# Tuning a nanobody against a DUF4224 domain protein

The target is a DUF4224 domain-containing protein from Comamonadaceae, with this sequence: MSDLTLSPDEIAAITGYRSSTRQLNQLHARGFVRAYIGPRGVVLERAHYEAVCRGEYDKRPERKAANLDFLRVGRSVA

The binder is a nanobody (VHH), and it starts as: QVQLQESGGGLVQPGGSLRLSCAASGRTFSRYAMGWFRQAPGKGREFVASIPPLSSITDYTDSVKGRFTISRDNAKNTMYLQMNNLKPEDTATYYCARGRGVQLRRGLEDYDHWGQGTQVTVSS

Modelled complex:
Amino acid sequence: MSDLTLSPDEIAAITGYRSSTRQLNQLHARGFVRAYIGPRGVVLERAHYEAVCRGEYDKRPERKAANLDFLRVGRSVA
Amino acid sequence: QVQLQESGGGLVQPGGSLRLSCAASGRTFSRYAMGWFRQAPGKGREFVASIPPLSSITDYTDSVKGRFTISRDNAKNTMYLQMNNLKPEDTATYYCARGRGVQLRRGLEDYDHWGQGTQVTVSS
């Protein structure tokens, strides 16, 4: 059960804050949209942490991924 | 403000092992994903491995899977790359890099701080 969420020390380490409000603001800004403040402080599910780290919560536009390839190739297609 | 310094490179025979270290300055190391890249002479810089702030998952380019292990020690502000069963095609300058966030990324533009590199040469 405790392994289902990040510990307070883990959250402090990845945010750099001990304040729950600052922790949550930092987590939301970094893409952890499911993080919230519970009765004992910030709650961040480990599965959500891992999914964000894998890029599964990033907005990934199909055309912008192709545009990144285009940016690398843009000089050569001229 | 953050500075990255690689060490541990050298000359090794095929089949040998090396451990690279990347020391980071400052107090923000534990907030960011870190990565290793390499550049062989005459080639572009390519992704090798990445690790998030918590070392629960990792990513590797296919050619190094099973041979290289990325790890980090946030208390020491240090990232590592253990390289086993080295091959001549692993010869390159190896660079450590700090990501812009927590995400495992492979692109050069996804990293905003770079070390100066350490040379790894695999030759008989």

The site is largely helical. The binder's CDR1 loop lies against target residues A13 to G16 and R30. CDR2 meets target L6, E10 and I14 and the helix carrying Y49, E50, C53 and R54, while CDR3 reaches target F32, C53 and D58. Residues are numbered sequentially along each chain, without an antibody numbering scheme.

All structures and binding effects here are computed rather than measured, and may be mistaken. Each trial makes one substitution in the working design, the best binder so far, and only predicted improvements are carried forward.

## Trial 1: R31Q

What is the predicted verdict on R31Q in CDR1: a help, a hindrance, or neither for binding?

Result: A help. The binder's arginine rests against target I14, T15 and G16, and its backbone hydrogen-bonds to target R30. Glutamine keeps all of this except the G16 contact. Fewer contacts do not explain a gain, but removing a positive charge near the target's arginine might. Q31 joins the working design.

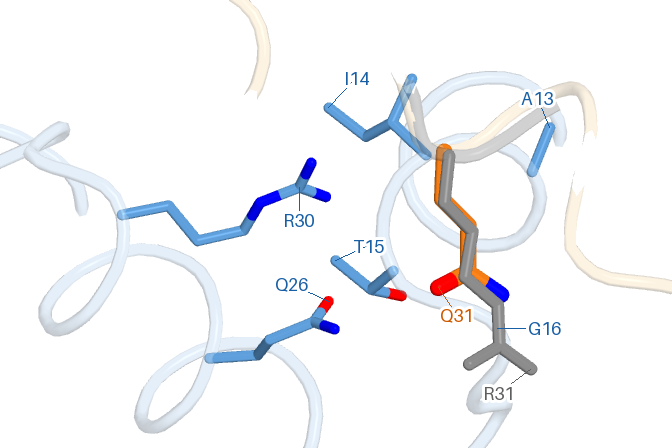
R31Q near target I14, T15, G16 and R30, with the old side chain gray, the new one orange and target residues blue. Throughout, dashed lines are the polar contacts of just the one model drawn; a bond that most other predictions lack is treated as absent in the text.

## Trial 2: Y32E

Is predicted binding lower or higher after Y32E in CDR1?

Result: Lower. The binder's tyrosine only grazes target R30, whereas glutamate forms a salt bridge with it. However, binder Q31 loses its packing against target T15. The new charge pair may not repay that disturbance and the cost of stripping water from both charges.

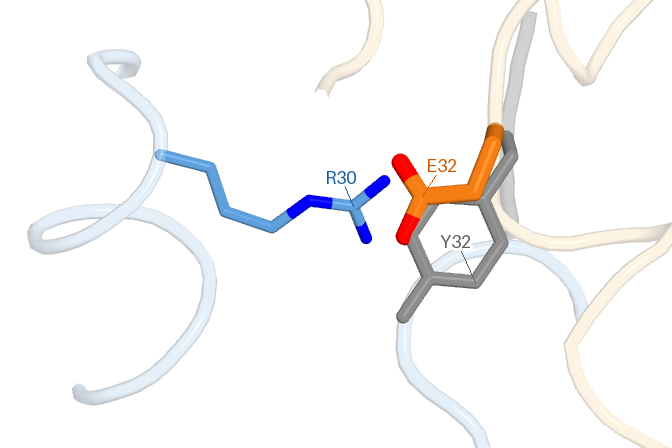
Y32E beside target R30.

## Trial 3: Q31F

Is Q31F worth synthesizing if the goal is tighter binding?

Result: No, it is predicted to bind worse. Phenylalanine covers target I14 and T15 and reaches G16, but the hydrogen bond from the binder's backbone to target R30 disappears. Binder S30 also stops packing against target A13. The rigid ring seems to gain its surface by unsettling the loop.

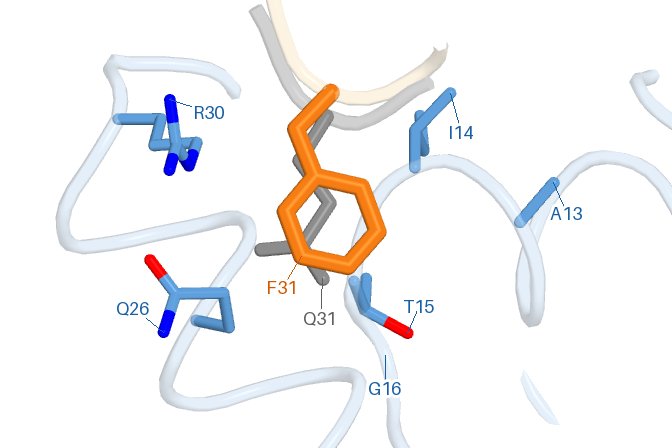
Q31F with target A13, I14, T15, G16 and R30.

## Trial 4: Q31A

Does the prediction make Q31A a help, a hindrance, or neither?

Result: A large hindrance. Alanine preserves the backbone hydrogen bond to target R30 but is too short to pack against target I14 and T15. The backbone bond alone is evidently not enough, and the side chain probably needs to cover this patch.

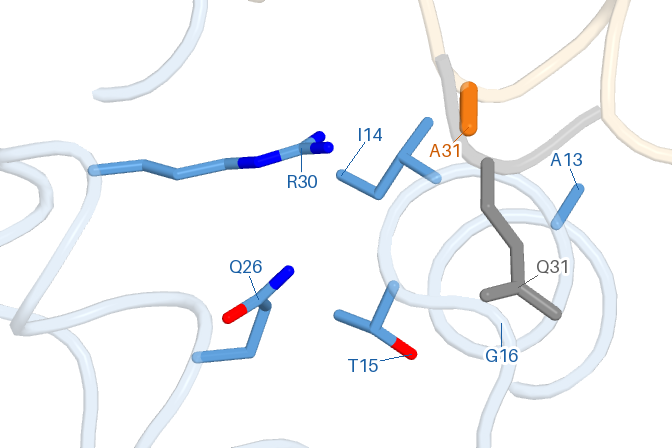
Q31A near target I14, T15 and R30.

## Trial 5: L104Y

Is binding expected to be lower or higher after L104Y in CDR3?

Result: Neither; essentially the same. Leucine and tyrosine both allow a backbone-to-backbone hydrogen bond with target C53. The ring adds packing on target C53 and R54, and binder Q103 settles against C53, but binder I57 loses its contact with R54. These changes may cancel, and L104 stays.

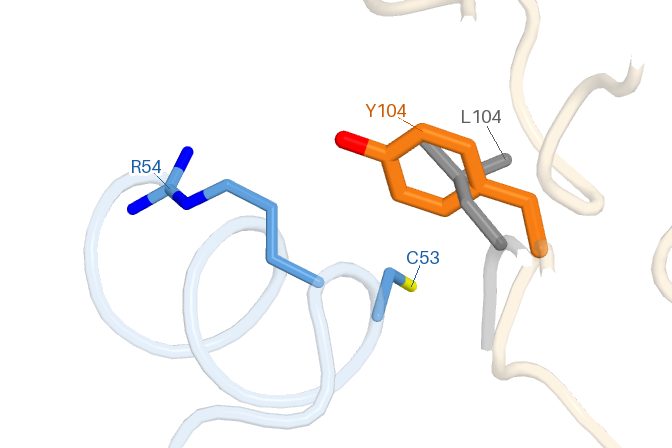
L104Y beside target C53 and R54, with the old binder overlaid on the new pose.

## Trial 6: Y32W

Would Y32W in CDR1 be worth making for tighter binding?

Result: No, its computed binding is worse. Tryptophan packs against target R30, which the binder's tyrosine hardly reaches. That contact does not account for the decline. Since glutamate also engages R30 and loses ground, tyrosine may matter more for the shape of the binder's loops than for touching the target.

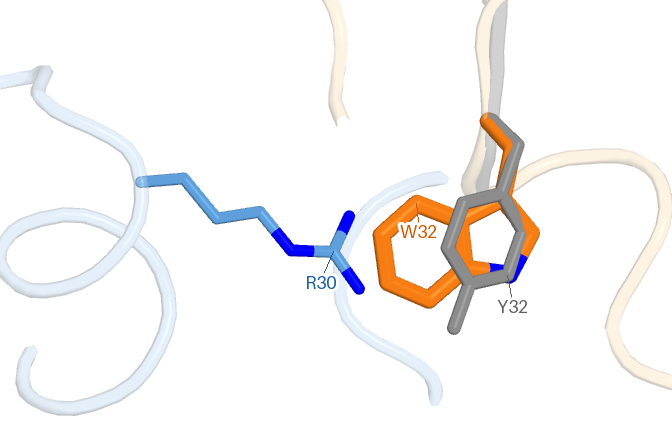
Y32W beside target R30, with the old binder overlaid on the new pose.

## Trial 7: R105S

Is R105S in CDR3 predicted to help binding, hinder it, or do neither?

Result: It hinders. The binder's arginine forms a salt bridge with target D58, while the short, neutral serine makes no lasting contact with the target. Losing that charge pair is the likely cause.

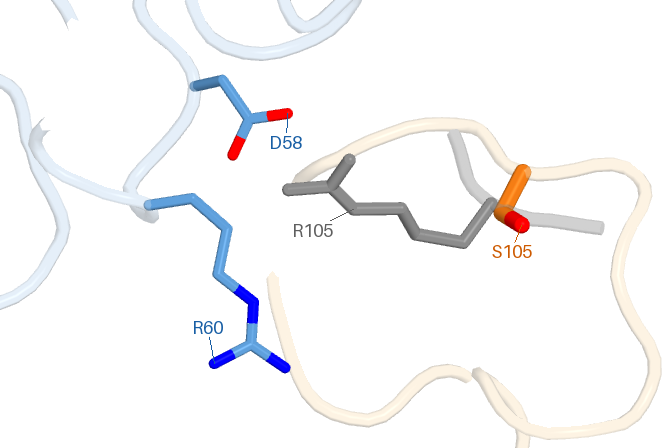
R105S near target D58 and R60.

## Trial 8: Q103R

Does modelled binding fall or rise with Q103R in CDR3?

Result: It rises. The binder's glutamine only brushes target R30, V52 and C53. Arginine hydrogen-bonds to the backbones of target R30, V52 and Y57 and packs against V52, G55 and D58. Binder V102 also gains contact with target R30.

Arginine's length and donor-rich tip suit exposed backbone carbonyls, which may explain the gain in this setting. R103 enters the working design.

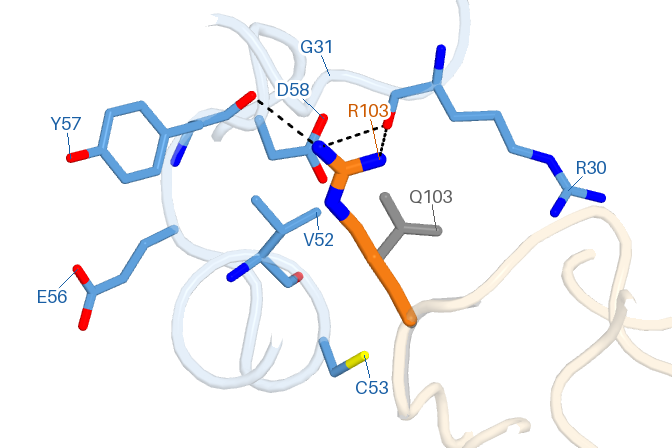
Q103R among target R30, V52, Y57 and D58, with the old binder overlaid on the new pose.

## Trial 9: Q31E

If tighter binding is the aim, does Q31E merit synthesis?

Result: No, it is predicted to bind far worse. Glutamate keeps the same packing on target I14 and T15 and the same backbone bond to target R30, so the contacts offer no explanation. The side chains are nearly identical in shape, but glutamate is charged and cannot donate a hydrogen bond. A negative charge is probably costly to tuck against this patch, even with a target arginine nearby.

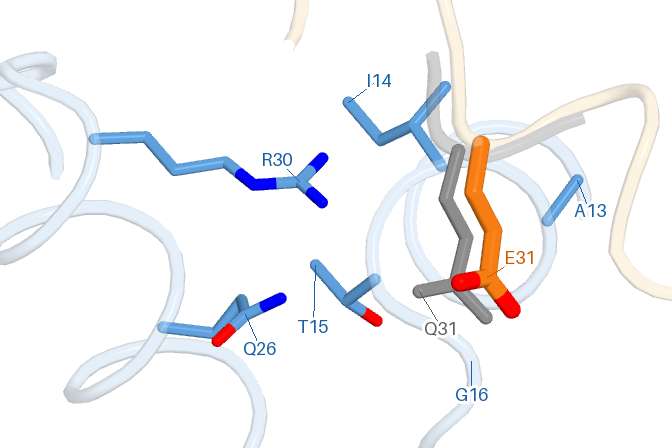
Q31E near target I14, T15 and R30.

## Trial 10: P52D

What is the computed verdict on P52D in CDR2: a help, a hindrance, or neither?

Result: A help. The binder's proline packs against target C53. Aspartate keeps that contact, packs against target Y49 and forms a hydrogen bond with it. Elsewhere, binder S56 trades a hydrogen bond to target E50 for packing, and binder V102 leaves target R30.

A short carboxylate is a good partner for a tyrosine hydroxyl, and this pairing plausibly outweighs the losses. D52 is carried forward.

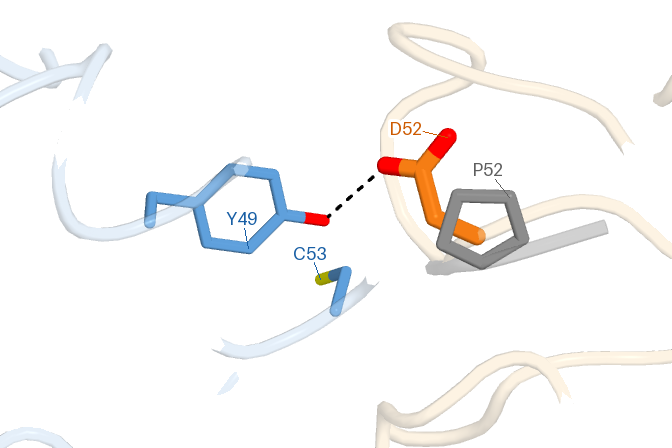
P52D beside target Y49 and C53.

## Trial 11: S56F

Is predicted binding lower or higher with S56F in CDR2?

Result: Neither; it is about the same. The binder's serine touches target E50, while phenylalanine spreads across target L6, R46, Y49 and E50. The wider contact brings no predicted benefit, perhaps because covering charged residues with a nonpolar ring has its own cost. S56 remains.

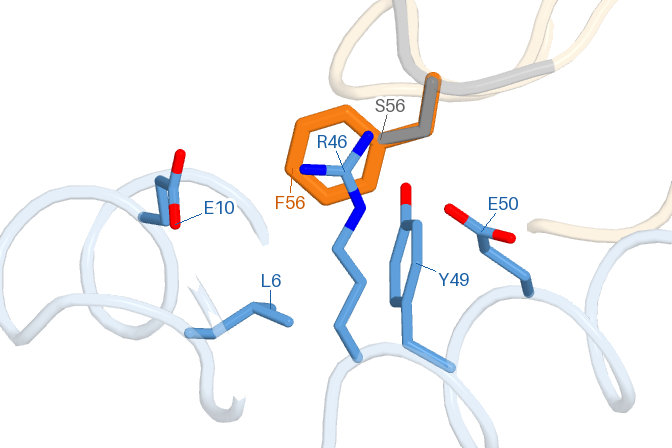
S56F among target L6, R46, Y49 and E50.

## Trial 12: S30Y

Is S30Y in CDR1 worth synthesizing in pursuit of tighter binding?

Result: No, it is expected to bind worse. The binder's serine packs on target A13 and hydrogen-bonds to its backbone, and tyrosine keeps only the packing. Binder Q31 swaps its packing on target T15 for a bond to that residue's backbone, and binder R103 loses its bond to target V52. Tyrosine's hydroxyl probably sits too far out to replace serine's.

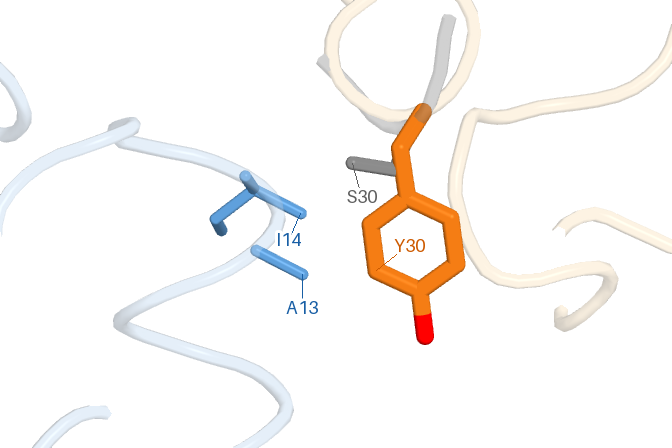
S30Y beside target A13 and I14.

## Trial 13: R103Y

Should we expect R103Y to be a help, a hindrance, or neither for binding?

Result: A hindrance. Tyrosine still packs on target V52 but gives up arginine's contact with target D58 and its bonds to the backbones of target R30, V52 and Y57. The salt bridge between binder R105 and target D58 also breaks. Trial 7 suggests that this bridge matters, so the damage may come partly from disturbing a neighbour.

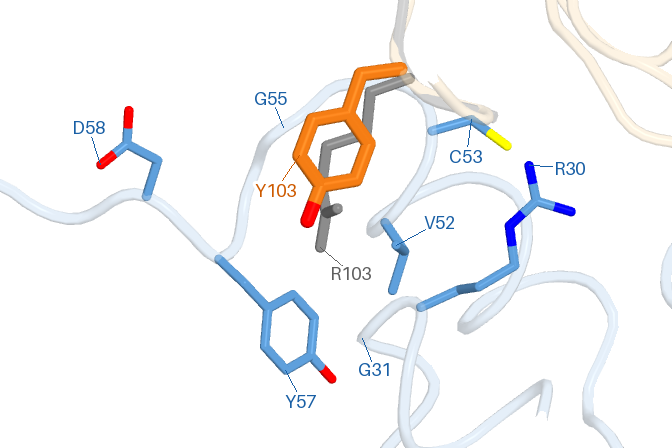
R103Y among target R30, V52, Y57 and D58.

## Trial 14: S30W

Does S30W leave computed binding lower or higher?

Result: Lower. Tryptophan packs against target A13 but loses serine's hydrogen bond to its backbone. Binder Q31 gains a bond to the backbone of target T15, and binder R103 gains a salt bridge with target D58, yet these do not compensate. Both aromatic replacements lose the A13 bond, which suggests that this spot suits a small hydrogen-bond donor.

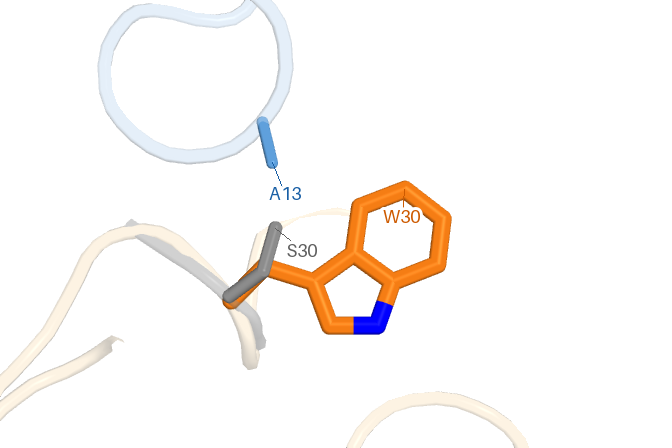
S30W beside target A13.

## Trial 15: L54H

Would making L54H in CDR2 be worthwhile for tighter binding?

Result: No, the prediction is weaker binding. The binder's leucine nestles among target L6, E10, I14 and Y49, with its backbone bonded to Y49. Histidine loses the L6 contact, keeps the rest and adds a bond to the backbone of E10. Binder P53 and V102 gain contact with target I14, but binder R103 loses its bonds to target V52 and Y57. This mostly nonpolar patch seems better served by leucine than by a polar ring.

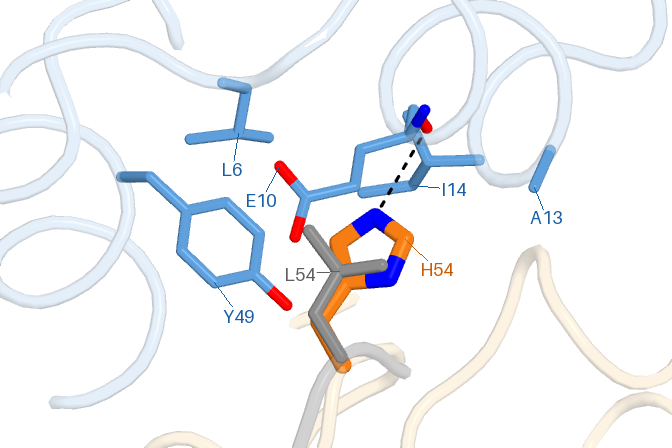
L54H among target L6, E10, I14 and Y49.

## Trial 16: R103Q

In the prediction, is R103Q a help, a hindrance, or neither?

Result: Neither, really. Glutamine gives up arginine's bonds to the target backbone and only skims target R30, V52, C53 and G55. The contacts do not explain why this costs so little.

This reverses the substitution of trial 8, but in a binder that now carries D52. Arginine's advantage may therefore depend on its surroundings, or be less secure than it first appeared. R103 stays in the working design.

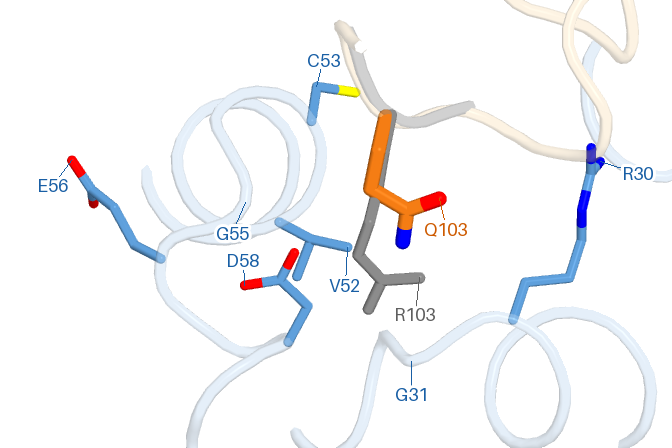
R103Q near target R30, V52, C53, G55 and D58.

## Trial 17: G101Q

Is binding predicted to go down or up after G101Q in CDR3?

Result: Down. Glycine and glutamine both make only glancing contact with target R30, but binder R103 loses its bonds to the backbones of target R30, V52 and Y57. Trial 16 shows that those bonds can go at little predicted cost, so their loss may be a symptom. Glycine permits backbone angles that other residues resist, and replacing it may reshape CDR3.

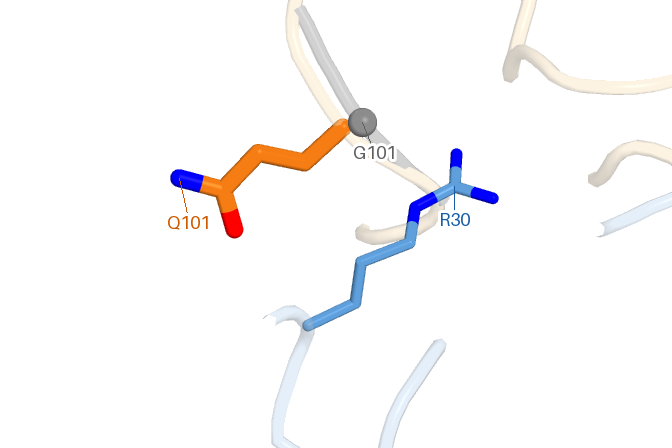
G101Q near target R30, with the old binder overlaid on the new pose.

## Trial 18: V102Y

Is V102Y in CDR3 a variant to synthesize for tighter binding?

Result: No, it is modelled to bind worse. The binder's valine packs against target F32 and C53. Tyrosine leaves C53, packs on target I14, R30 and F32, and hydrogen-bonds to target Q26 and the backbone of I14.

Its neighbours shift in response. Binder Q31 loses its backbone bond to target R30, and binder R103 loses its bonds to target R30 and V52 while gaining a salt bridge with D58. The ring probably crowds a space that valine already fits.

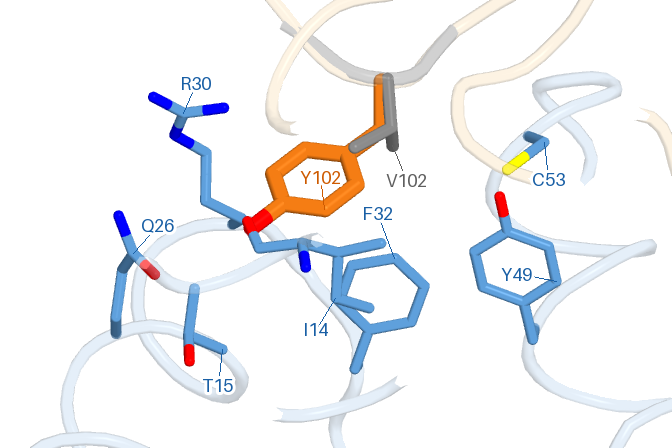
V102Y among target I14, Q26, R30, F32 and C53.

## Trial 19: L104F

What verdict does the prediction give L104F in CDR3: a help, a hindrance, or neither?

Result: A hindrance. Phenylalanine keeps the backbone bond to target C53 and adds packing on C53 and R54. Binder I57 loses contact with C53, and binder R103 loses its bond to target V52 while gaining a salt bridge with D58.

As with tyrosine in trial 5, the ring seems to take surface from binder I57. Tyrosine was neutral in an earlier working design, so the difference cannot be assigned to its hydroxyl alone.

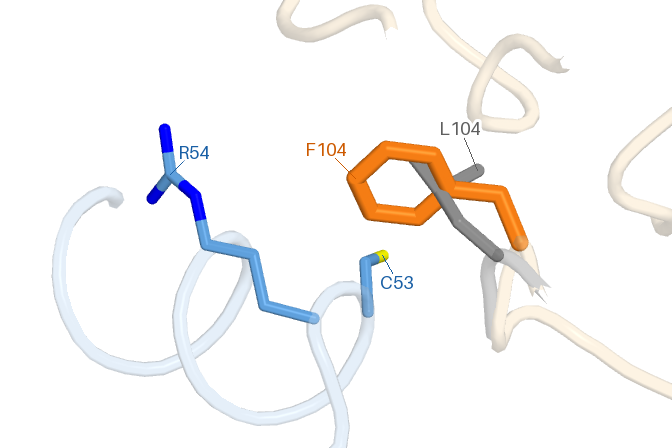
L104F beside target C53 and R54.

## The final design

The best design overall combines R31Q, Q103R and P52D. It is predicted to bind far better than the starting nanobody, and its interface is modelled with confidence.

Its sequence is: QVQLQESGGGLVQPGGSLRLSCAASGRTFSQYAMGWFRQAPGKGREFVASIDPLSSITDYTDSVKGRFTISRDNAKNTMYLQMNNLKPEDTATYYCARGRGVRLRRGLEDYDHWGQGTQVTVSS

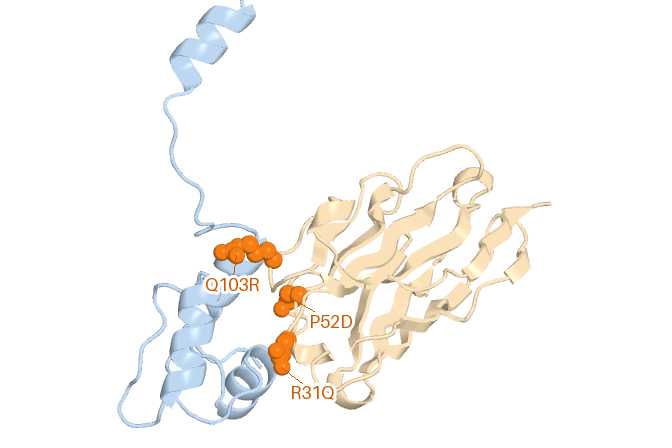
The final complex, with the target pale blue, the binder pale orange and the side chains that differ from the start shown as orange spheres.

## What this target wants from a binder

In CDR1, the predictions favor a small donor, serine, at binder position 30 to meet the backbone of target A13. At binder position 31 they favor neutral, polar glutamine, which covers target I14 and T15 while its backbone bonds to target R30. Alanine and glutamate are the substitutions most to be avoided there.

In CDR2, they favor aspartate at binder position 52 to pair with target Y49, and leucine at 54 for the patch around target L6 and I14. Binder I57 packs along target E50, C53 and R54, though no replacement for it is tested.

In CDR3, they favor glycine at binder position 101, compact valine at 102 against target F32 and C53, and arginine at 105 opposite target D58. Binder position 103 suits a long polar side chain, with arginine's edge over glutamine uncertain. Position 104 bonds to target C53 through its backbone, and leucine suffices.

The predictions argue against adding bulk merely to gain contacts. No aromatic substitution tried improves predicted binding, and new contacts often come at the expense of those a neighbouring residue already makes.